# An antibody Fv against a DUF6193 family protein

The binder covered a mixed surface on a DUF6193 family natural product biosynthesis protein: loops bearing exposed aromatic and methionine side chains, neighbouring strands, and a scattering of charges. All structures were computed, and every effect on binding was a call made from the modelled interface, with nothing measured.

Target sequence: MRTRGEEWQVLLQRYALPQALDSRFTESLASLLPAAHQNPTFRSLYPVISMWSLTVTDADNFEDSTDTLPAIAAMDGVYTVLAWPHSEGTVLFQTTDPAEAVEFAAKRIEEQHAR

Starting binder: VH: EVQLVESGGGLVQPGGSLRLSCAASGFTFSESDIHWVRQAPGKGLEWVAYIGSGGRTISYADSVKGRFTISADTSKNTAYLQMNSLRAEDTAVYYCARWGFDVVEDFLVLRAYWGQGTLVTVSS VL: DIQMTQSPSSLSASVGDRVTITCRASQSIPSFLAWYQQKPGKAPKLLIYSDTVLQSGVPSRFSGSRSGTDFTLTISSLQPEDFATYYCQQFSPRFTFTFGQGTKVEIK

Structure prediction before any mutation:
Amino acid sequence: MRTRGEEWQVLLQRYALPQALDSRFTESLASLLPAAHQNPTFRSLYPVISMWSLTVTDADNFEDSTDTLPAIAAMDGVYTVLAWPHSEGTVLFQTTDPAEAVEFAAKRIEEQHAR
Amino acid sequence: EVQLVESGGGLVQPGGSLRLSCAASGFTFSESDIHWVRQAPGKGLEWVAYIGSGGRTISYADSVKGRFTISADTSKNTAYLQMNSLRAEDTAVYYCARWGFDVVEDFLVLRAYWGQGTLVTVSS
Amino acid sequence: DIQMTQSPSSLSASVGDRVTITCRASQSIPSFLAWYQQKPGKAPKLLIYSDTVLQSGVPSRFSGSRSGTDFTLTISSLQPEDFATYYCQQFSPRFTFTFGQGTKVEIK
């Protein structure tokens, strides 16, 4: 089982690999992951990638997670911030700028933590 | 060789339950997104449920919410679909499908694989 | 949820014909589309993903395109093995994976 820091390094390395076929799935994630890792709030969280989506948790792994933190779907050069990583999650924000999506989601996480 | 094998289908009365299994081999199961898709006899494909890598990103079609539960056991390379409160309209062949990125010769490659399906019949 | 309207529901064509099948999304959202071929008694076979990218081993007579919320599968010269039912599937950022209703391509 990897630490949060190790998991970030695994994902950053994986999504820096070139694609064998041109795919809009990974190009958006390849831009999103470095931007998220540069943000102190995101960097402190445990990351998971499901196809086009970055999800995060306060737990040391997703099996122990009880939080409902926002997720960022990275698809077709558009970044969609969802209230949480399920189909019923409300769209909170959408942008073509990965840093802007990260800032919005990080602010939401900080507000949730301050409660 | 990549394989997905569904099992657990059969005949069940309305209101009953079944658990479907999707046993996987030949790919990294823990880094895979798993879908259940069904097809009623003579009808089109209908997406049913999704479980993402890490087991936390989960979604369901409206037609099955509250009745069906998707899960995965990475130690057994198996995904499950628990079906409760079954109705006649749930009669279908149920397929599992895997989507995921494989690393091939230092490239990311998107791959999708489908099982052969298992028949669920809900009838009095 | 996004609705996918696929048209036509069926068509008749001869070997060598150009065939066009359309899926329309009910909302303009970031997404991508996959196209599948299905023959009776078989699981669906992926033809195209990410709107336009041919899956390995799929003949070049198949192509996909997108214009706004309209997605098109084209078979440039229909072959005998192409008589099948075709489905689109939209992958949305909200983790929904909606299929179109299907298009049955039959021999004329």

Numbering runs sequentially along each chain, and binder residues are marked heavy or light. Each design was built on the baseline, the best design up to that point.

## 1. Heavy Arg56 to Ile

Compared with the baseline, the binder carrying heavy Arg56 to Ile showed essentially no change in predicted affinity. This CDR-H2 arginine had touched target Phe62, hydrogen-bonded to Ser65 and formed a salt bridge with Asp67. Isoleucine instead lay against target Val48 and Pro85, a nonpolar fit that may have compensated. The edit was not kept.

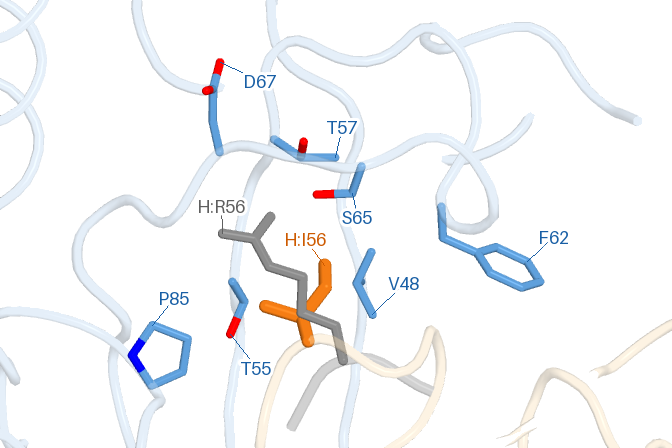
Heavy Arg56 to Ile, with the old side chain gray, the new one orange, and target residues including Val48, Asp67 and Pro85 blue. The close-ups each come from a single predicted structure, whose polar contacts are dashed; the description keeps to bonds found in a majority of the models.

## 2. Light Val53 to Arg

Carrying light Val53 to Arg, the binder was about unchanged in predicted binding. The CDR-L2 contact shifted from target Leu21 to Asp22, but no salt bridge formed despite the opposite charges. Valine stayed.

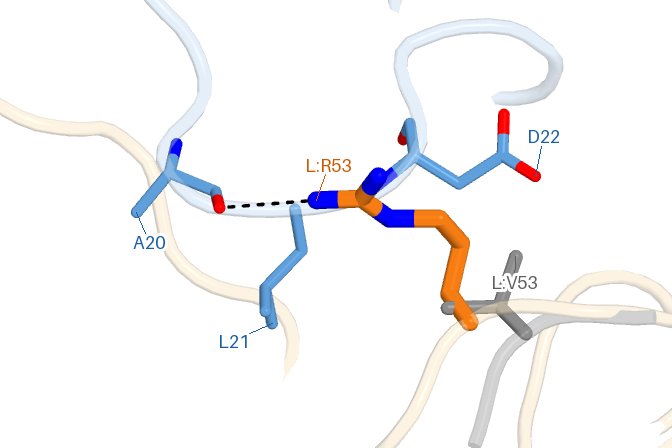
Light Val53 to Arg beside target Ala20, Leu21 and Asp22.

## 3. Heavy Gly54 to Arg

With heavy Gly54 changed to Arg, the binder was predicted to bind better. Glycine in CDR-H2 had only grazed target Val48 and Phe62. Arginine rested against both and formed a salt bridge with target Glu7, probably outweighing its closeness to the positive Arg2 and the loss of heavy Glu31's bridge to target Arg14. This design became the baseline.

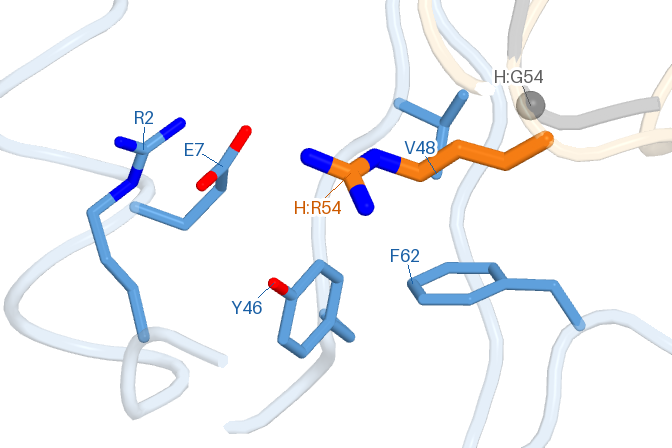
Heavy Gly54 to Arg among target Arg2, Glu7, Val48 and Phe62.

## 4. Heavy Ile58 to Gln and light Ser31 to Trp

The binder carrying heavy Ile58 to Gln and light Ser31 to Trp showed a loss of predicted affinity. Heavy 58 exchanged backbone hydrogen bonds with target Pro85 and Ser87 for one with His86. In CDR-L1, where serine had hardly reached the target, tryptophan met Met51, Trp52, Ala73 and Met75. Heavy Trp99 lost target Met51 and light Pro30 lost Val78, so the bulk may have displaced useful contacts, though either edit could have been responsible. Both were dropped.

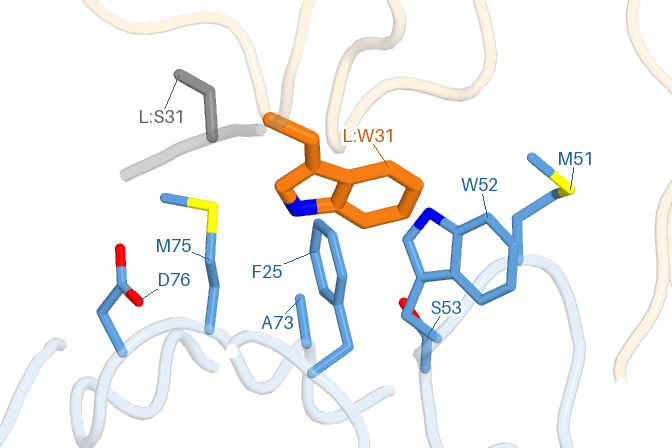
Light Ser31 to Trp near target Met51, Trp52, Ala73 and Met75.

## 5. Light Phe32 to Gly

Carrying light Phe32 to Gly, the binder was impaired in predicted binding. The CDR-L1 ring had sat against target Phe25 and Met75, whereas glycine merely brushed Met75. Removing it probably left a gap over this hydrophobic surface, and the edit was discarded.

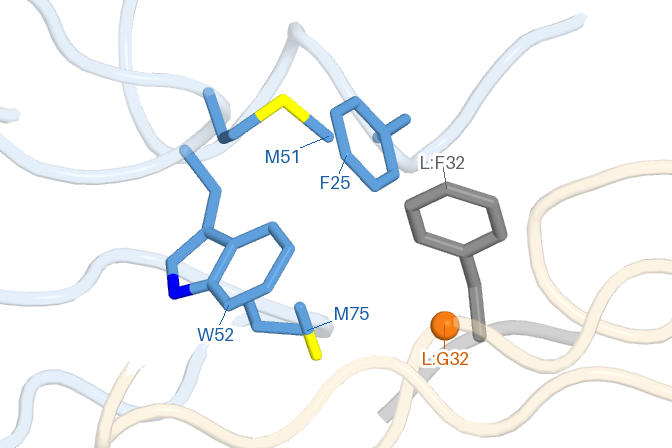
Light Phe32 to Gly facing target Phe25, Trp52 and Met75.

## 6. Heavy Arg56 to Ser

With heavy Arg56 changed to Ser, the binder was expected to bind about equally well. Serine gave up the salt bridge to target Asp67 but kept Val48, touched Phe62 and hydrogen-bonded to Ser50. The bridge again looked dispensable, although arginine stayed in the baseline.

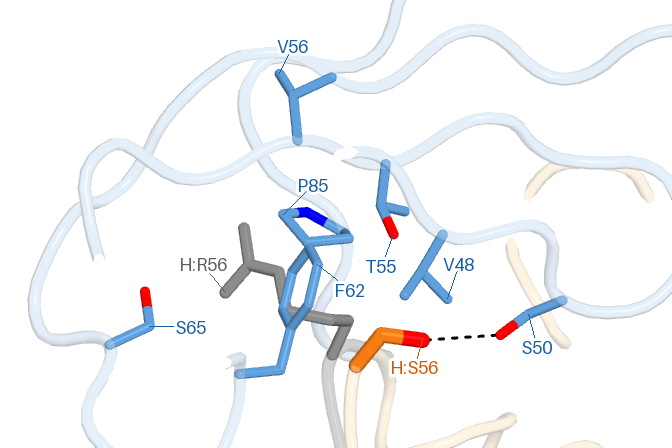
Heavy Arg56 to Ser near target Val48, Ser50 and Phe62.

## 7. Light Phe32 to Tyr and light Arg94 to Thr

Against the baseline, the binder carrying light Phe32 to Tyr and light Arg94 to Thr showed a gain in predicted affinity. Tyrosine retained target Phe25 and Met75, reached Trp52, and hydrogen-bonded to the backbones of Arg24 and Asp76. In CDR-L3, threonine rested on target Gly89, giving up arginine's hydrogen bond there and its contact with Val91. A hydroxyl anchoring an already well-seated ring was a plausible explanation, but neither edit was tested alone. Both entered the baseline.

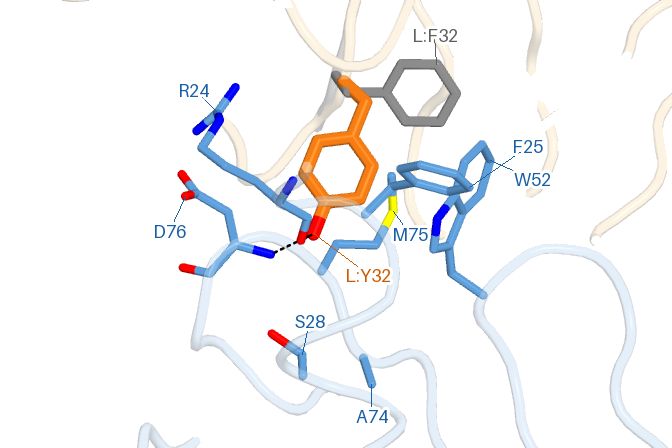
Light Phe32 to Tyr among target Arg24, Phe25, Trp52, Met75 and Asp76.

## 8. Heavy Asp33 to Ser and heavy Leu108 to Pro

Carrying heavy Asp33 to Ser and heavy Leu108 to Pro, the binder was weakened in predicted binding. In CDR-H1, serine still touched target Met51 but lost aspartate's hydrogen bond to its backbone. In CDR-H3, proline kept target Arg14, Tyr15 and Thr26 but lost the backbone bond to Pro18, consistent with its lack of an amide hydrogen. Either loss could have mattered, and neither edit was kept.

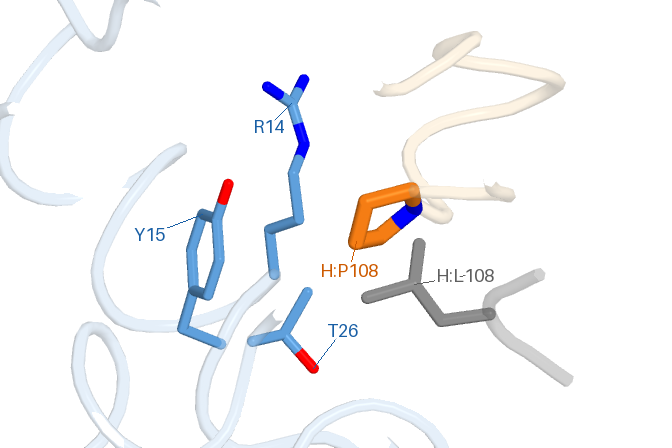
Heavy Leu108 to Pro near target Arg14, Tyr15 and Thr26, with the old binder laid onto the new pose.

## 9. Heavy Asp33 to Lys and heavy Arg54 to Leu

With heavy Asp33 changed to Lys and heavy Arg54 to Leu, the binder was predicted to bind far worse. The complex could not be modelled reliably, leaving no new contacts to interpret. Lysine cannot accept a hydrogen bond from the target Met51 backbone as aspartate can, and leucine replaced the previously favorable arginine over Val48 and Phe62. Their separate effects were unknown, and both were dropped.

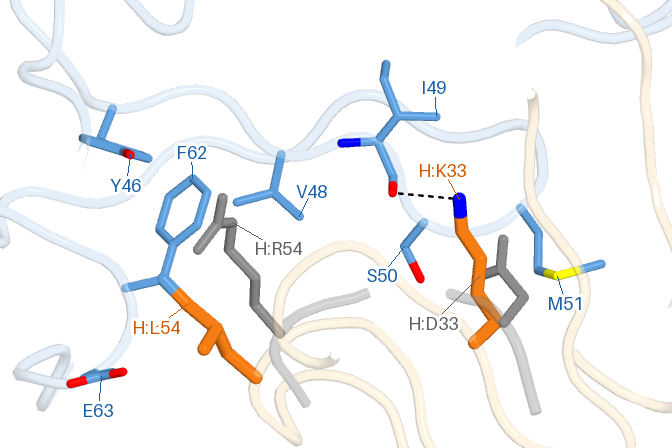
Heavy Arg54 to Leu and heavy Asp33 to Lys with target Val48, Ser50, Met51 and Phe62.

## 10. Heavy Tyr50 to Asp and light Phe91 to Trp

The binder carrying heavy Tyr50 to Asp and light Phe91 to Trp showed lower predicted affinity than the baseline. The CDR-H2 tyrosine had lain against target Met51, while aspartate made no consistent contact. The CDR-L3 tryptophan kept target Met51 and Trp52 and added Phe25. Losing aromatic cover on the methionine may have been the cost, though the larger ring could also have contributed. The baseline stood.

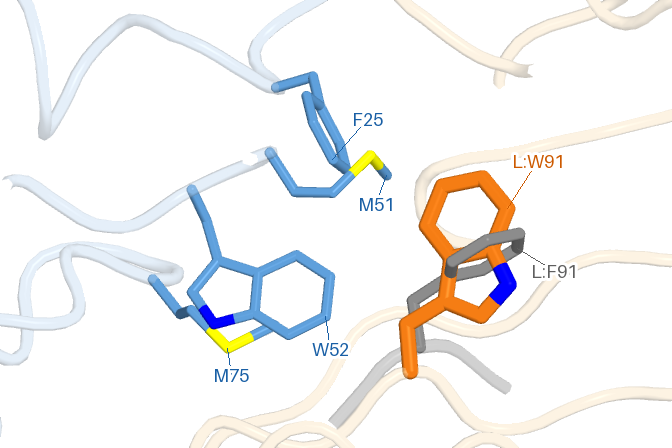
Light Phe91 to Trp beside target Phe25, Met51 and Trp52.

## 11. Heavy Ser53 to Arg and light Thr52 to Leu

Carrying heavy Ser53 to Arg and light Thr52 to Leu, the binder was much the same in predicted binding. Both original residues had only skirted the target. The CDR-H2 arginine gained contact with target Val48 but approached the like-charged Arg14, effects that may have cancelled. The CDR-L2 leucine remained peripheral, and neither was adopted.

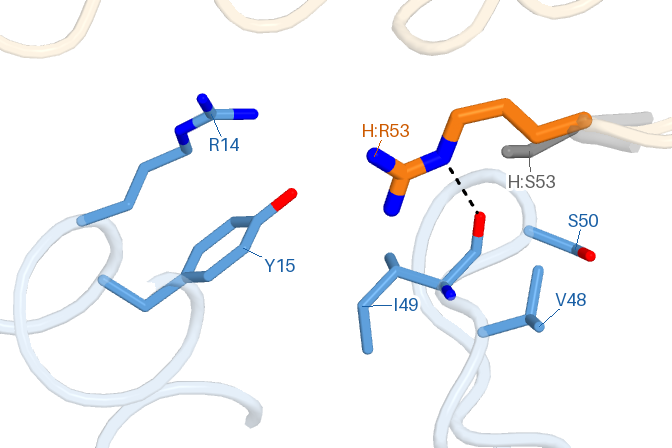
Heavy Ser53 to Arg near target Arg14, Val48 and Ser50.

## 12. Light Phe95 to Glu

With light Phe95 changed to Glu, the binder was expected to bind worse. The CDR-L3 ring had fitted against target Ser53, Leu82 and His86, whereas glutamate only hydrogen-bonded to Ser53. That bond apparently could not replace the ring's packing, so phenylalanine stayed.

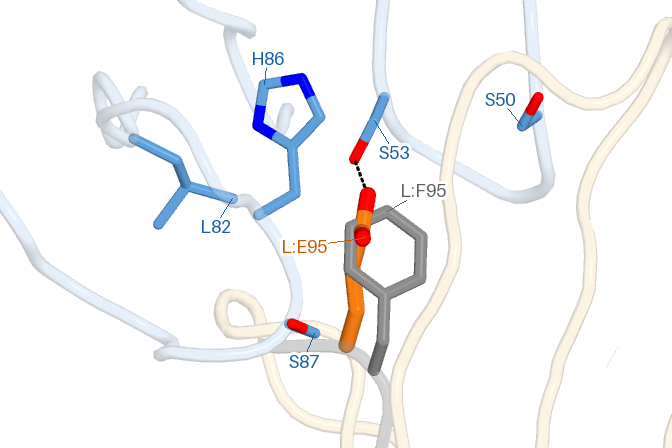
Light Phe95 to Glu among target Ser53, Leu82 and His86.

## 13. Heavy Tyr50 to Asp and light Ser92 to Asp

Relative to the baseline, the binder carrying heavy Tyr50 to Asp and light Ser92 to Asp showed a drop in predicted affinity. Heavy Asp50 touched target Met51 this time, but heavy Trp99 and light Phe91 lost it. Light 92, in CDR-L3, only grazed target Met75 before and after. The recurrence cast suspicion on heavy Asp50 as a poor neighbour for methionine, without isolating it. Both edits were discarded.

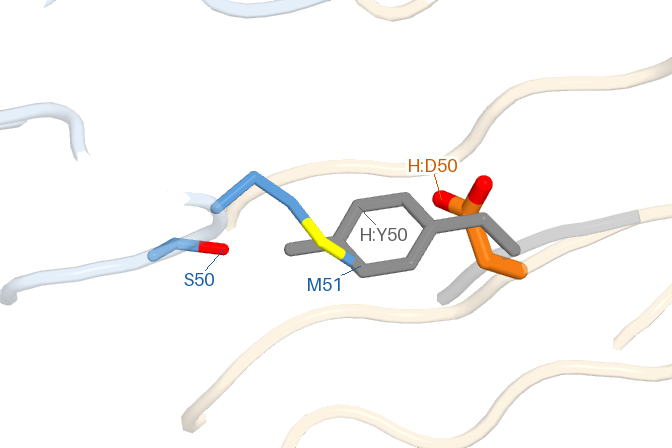
Heavy Tyr50 to Asp beside target Ser50 and Met51.

## 14. Heavy Phe107 to Tyr and light Asp51 to Ile

Carrying heavy Phe107 to Tyr and light Asp51 to Ile, the binder was roughly unchanged in predicted binding. The CDR-H3 ring stayed on target Pro18. In CDR-L2, isoleucine lost the salt bridge to target Arg24 and found no lasting partner, suggesting that the bridge was not essential. Neither edit went forward.

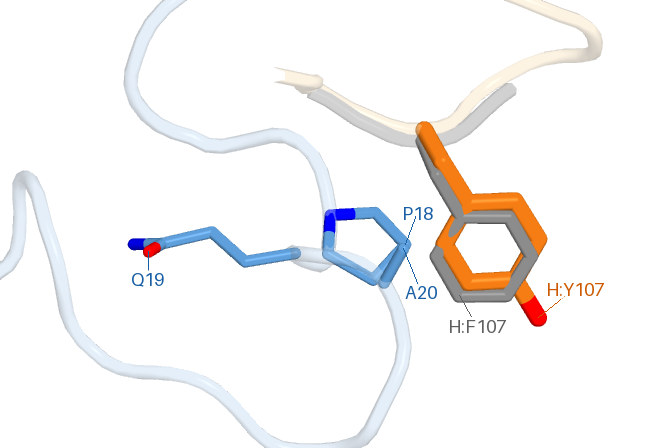
Heavy Phe107 to Tyr near target Pro18, Gln19 and Ala20.

## 15. Heavy Arg56 to Val

With heavy Arg56 changed to Val, the binder was predicted to bind about as well. Valine lost the bonds to target Val56 and Asp67, kept Val48 and added Phe62. Like isoleucine and serine, it offered no advantage and was not retained.

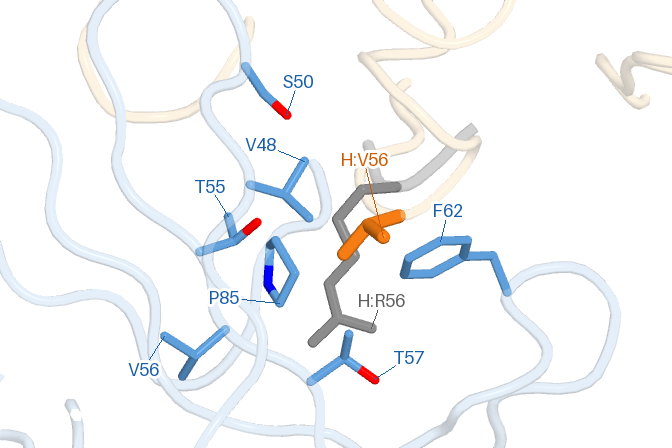
Heavy Arg56 to Val near target Val48, Val56 and Phe62.

## 16. Heavy Asp106 to Ser and light Thr94 to Asn

The binder carrying heavy Asp106 to Ser and light Thr94 to Asn showed no clear change in predicted affinity. Heavy 106, in CDR-H3, stayed at the fringe of target Leu17 and Pro18. Asparagine left target Gly89 and only skimmed Leu82, His86 and Ser87. Both positions seemed lightly engaged, and the baseline remained.

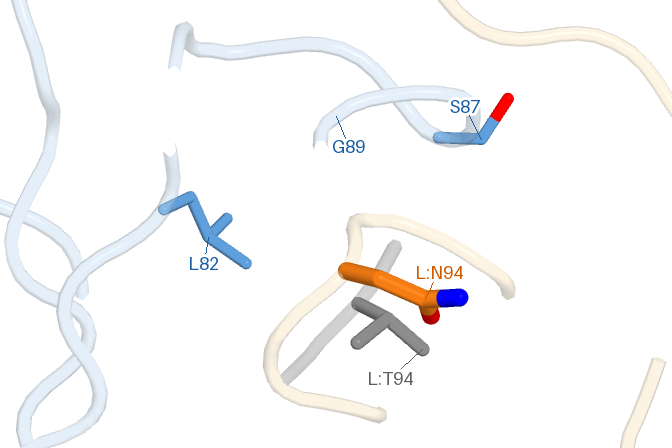
Light Thr94 to Asn near target Leu82, Ser87 and Gly89.

## 17. Light Tyr49 to Met and light Phe97 to Trp

Carrying light Tyr49 to Met and light Phe97 to Trp, the binder was poorer in predicted binding. The framework methionine kept target Phe25 and added Trp52, while the CDR-L3 tryptophan turned a glancing contact with Met51 into a fuller one. These gains did not explain the decline. Both edits were dropped.

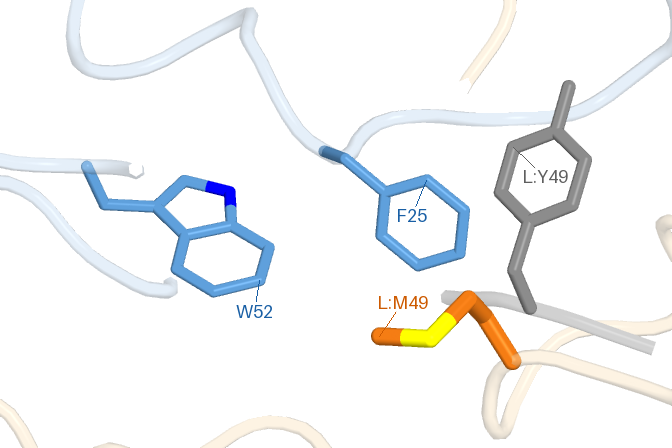
Light Tyr49 to Met beside target Phe25 and Trp52.

## The best design

Design 7 was the best overall, combining heavy Gly54 to Arg, light Phe32 to Tyr and light Arg94 to Thr. It was predicted to bind far better than the starting binder, with a confidently modelled interface.

Final binder: VH: EVQLVESGGGLVQPGGSLRLSCAASGFTFSESDIHWVRQAPGKGLEWVAYIGSRGRTISYADSVKGRFTISADTSKNTAYLQMNSLRAEDTAVYYCARWGFDVVEDFLVLRAYWGQGTLVTVSS VL: DIQMTQSPSSLSASVGDRVTITCRASQSIPSYLAWYQQKPGKAPKLLIYSDTVLQSGVPSRFSGSRSGTDFTLTISSLQPEDFATYYCQQFSPTFTFTFGQGTKVEIK

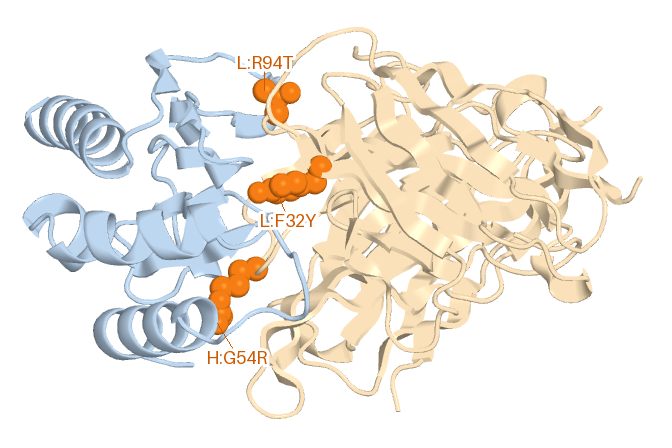
The whole final complex, with the target pale blue, the binder pale orange and side chains differing from the start as orange spheres.

## What this target wants

The predictions favored aromatic cover over target Phe25, Met51, Trp52 and Met75, supplied by heavy Tyr50, Trp99 and Phe101 and light Tyr32 and Phe91. Single edits gave the clearest support for a ring at light 32, a ring at light 95 against target Leu82 and His86, and arginine over glycine at heavy 54, spanning target Val48 and Phe62. Paired edits suggested using tyrosine at light 32 and preserving the hydrogen bonds from heavy Asp33 and Leu108 to the target backbone.

Heavy 56 tolerated charged, polar and aliphatic side chains, and light 53 and 94 also appeared permissive. The predictions argued against glycine at light 32, glutamate at light 95 and, less directly, aspartate at heavy 50. Above all, they disfavored heavy Lys33 combined with heavy Leu54. Extra bulk around target Met51 was no dependable route either: every design that introduced a tryptophan there, always alongside another edit, gained contacts at that residue yet lost predicted affinity.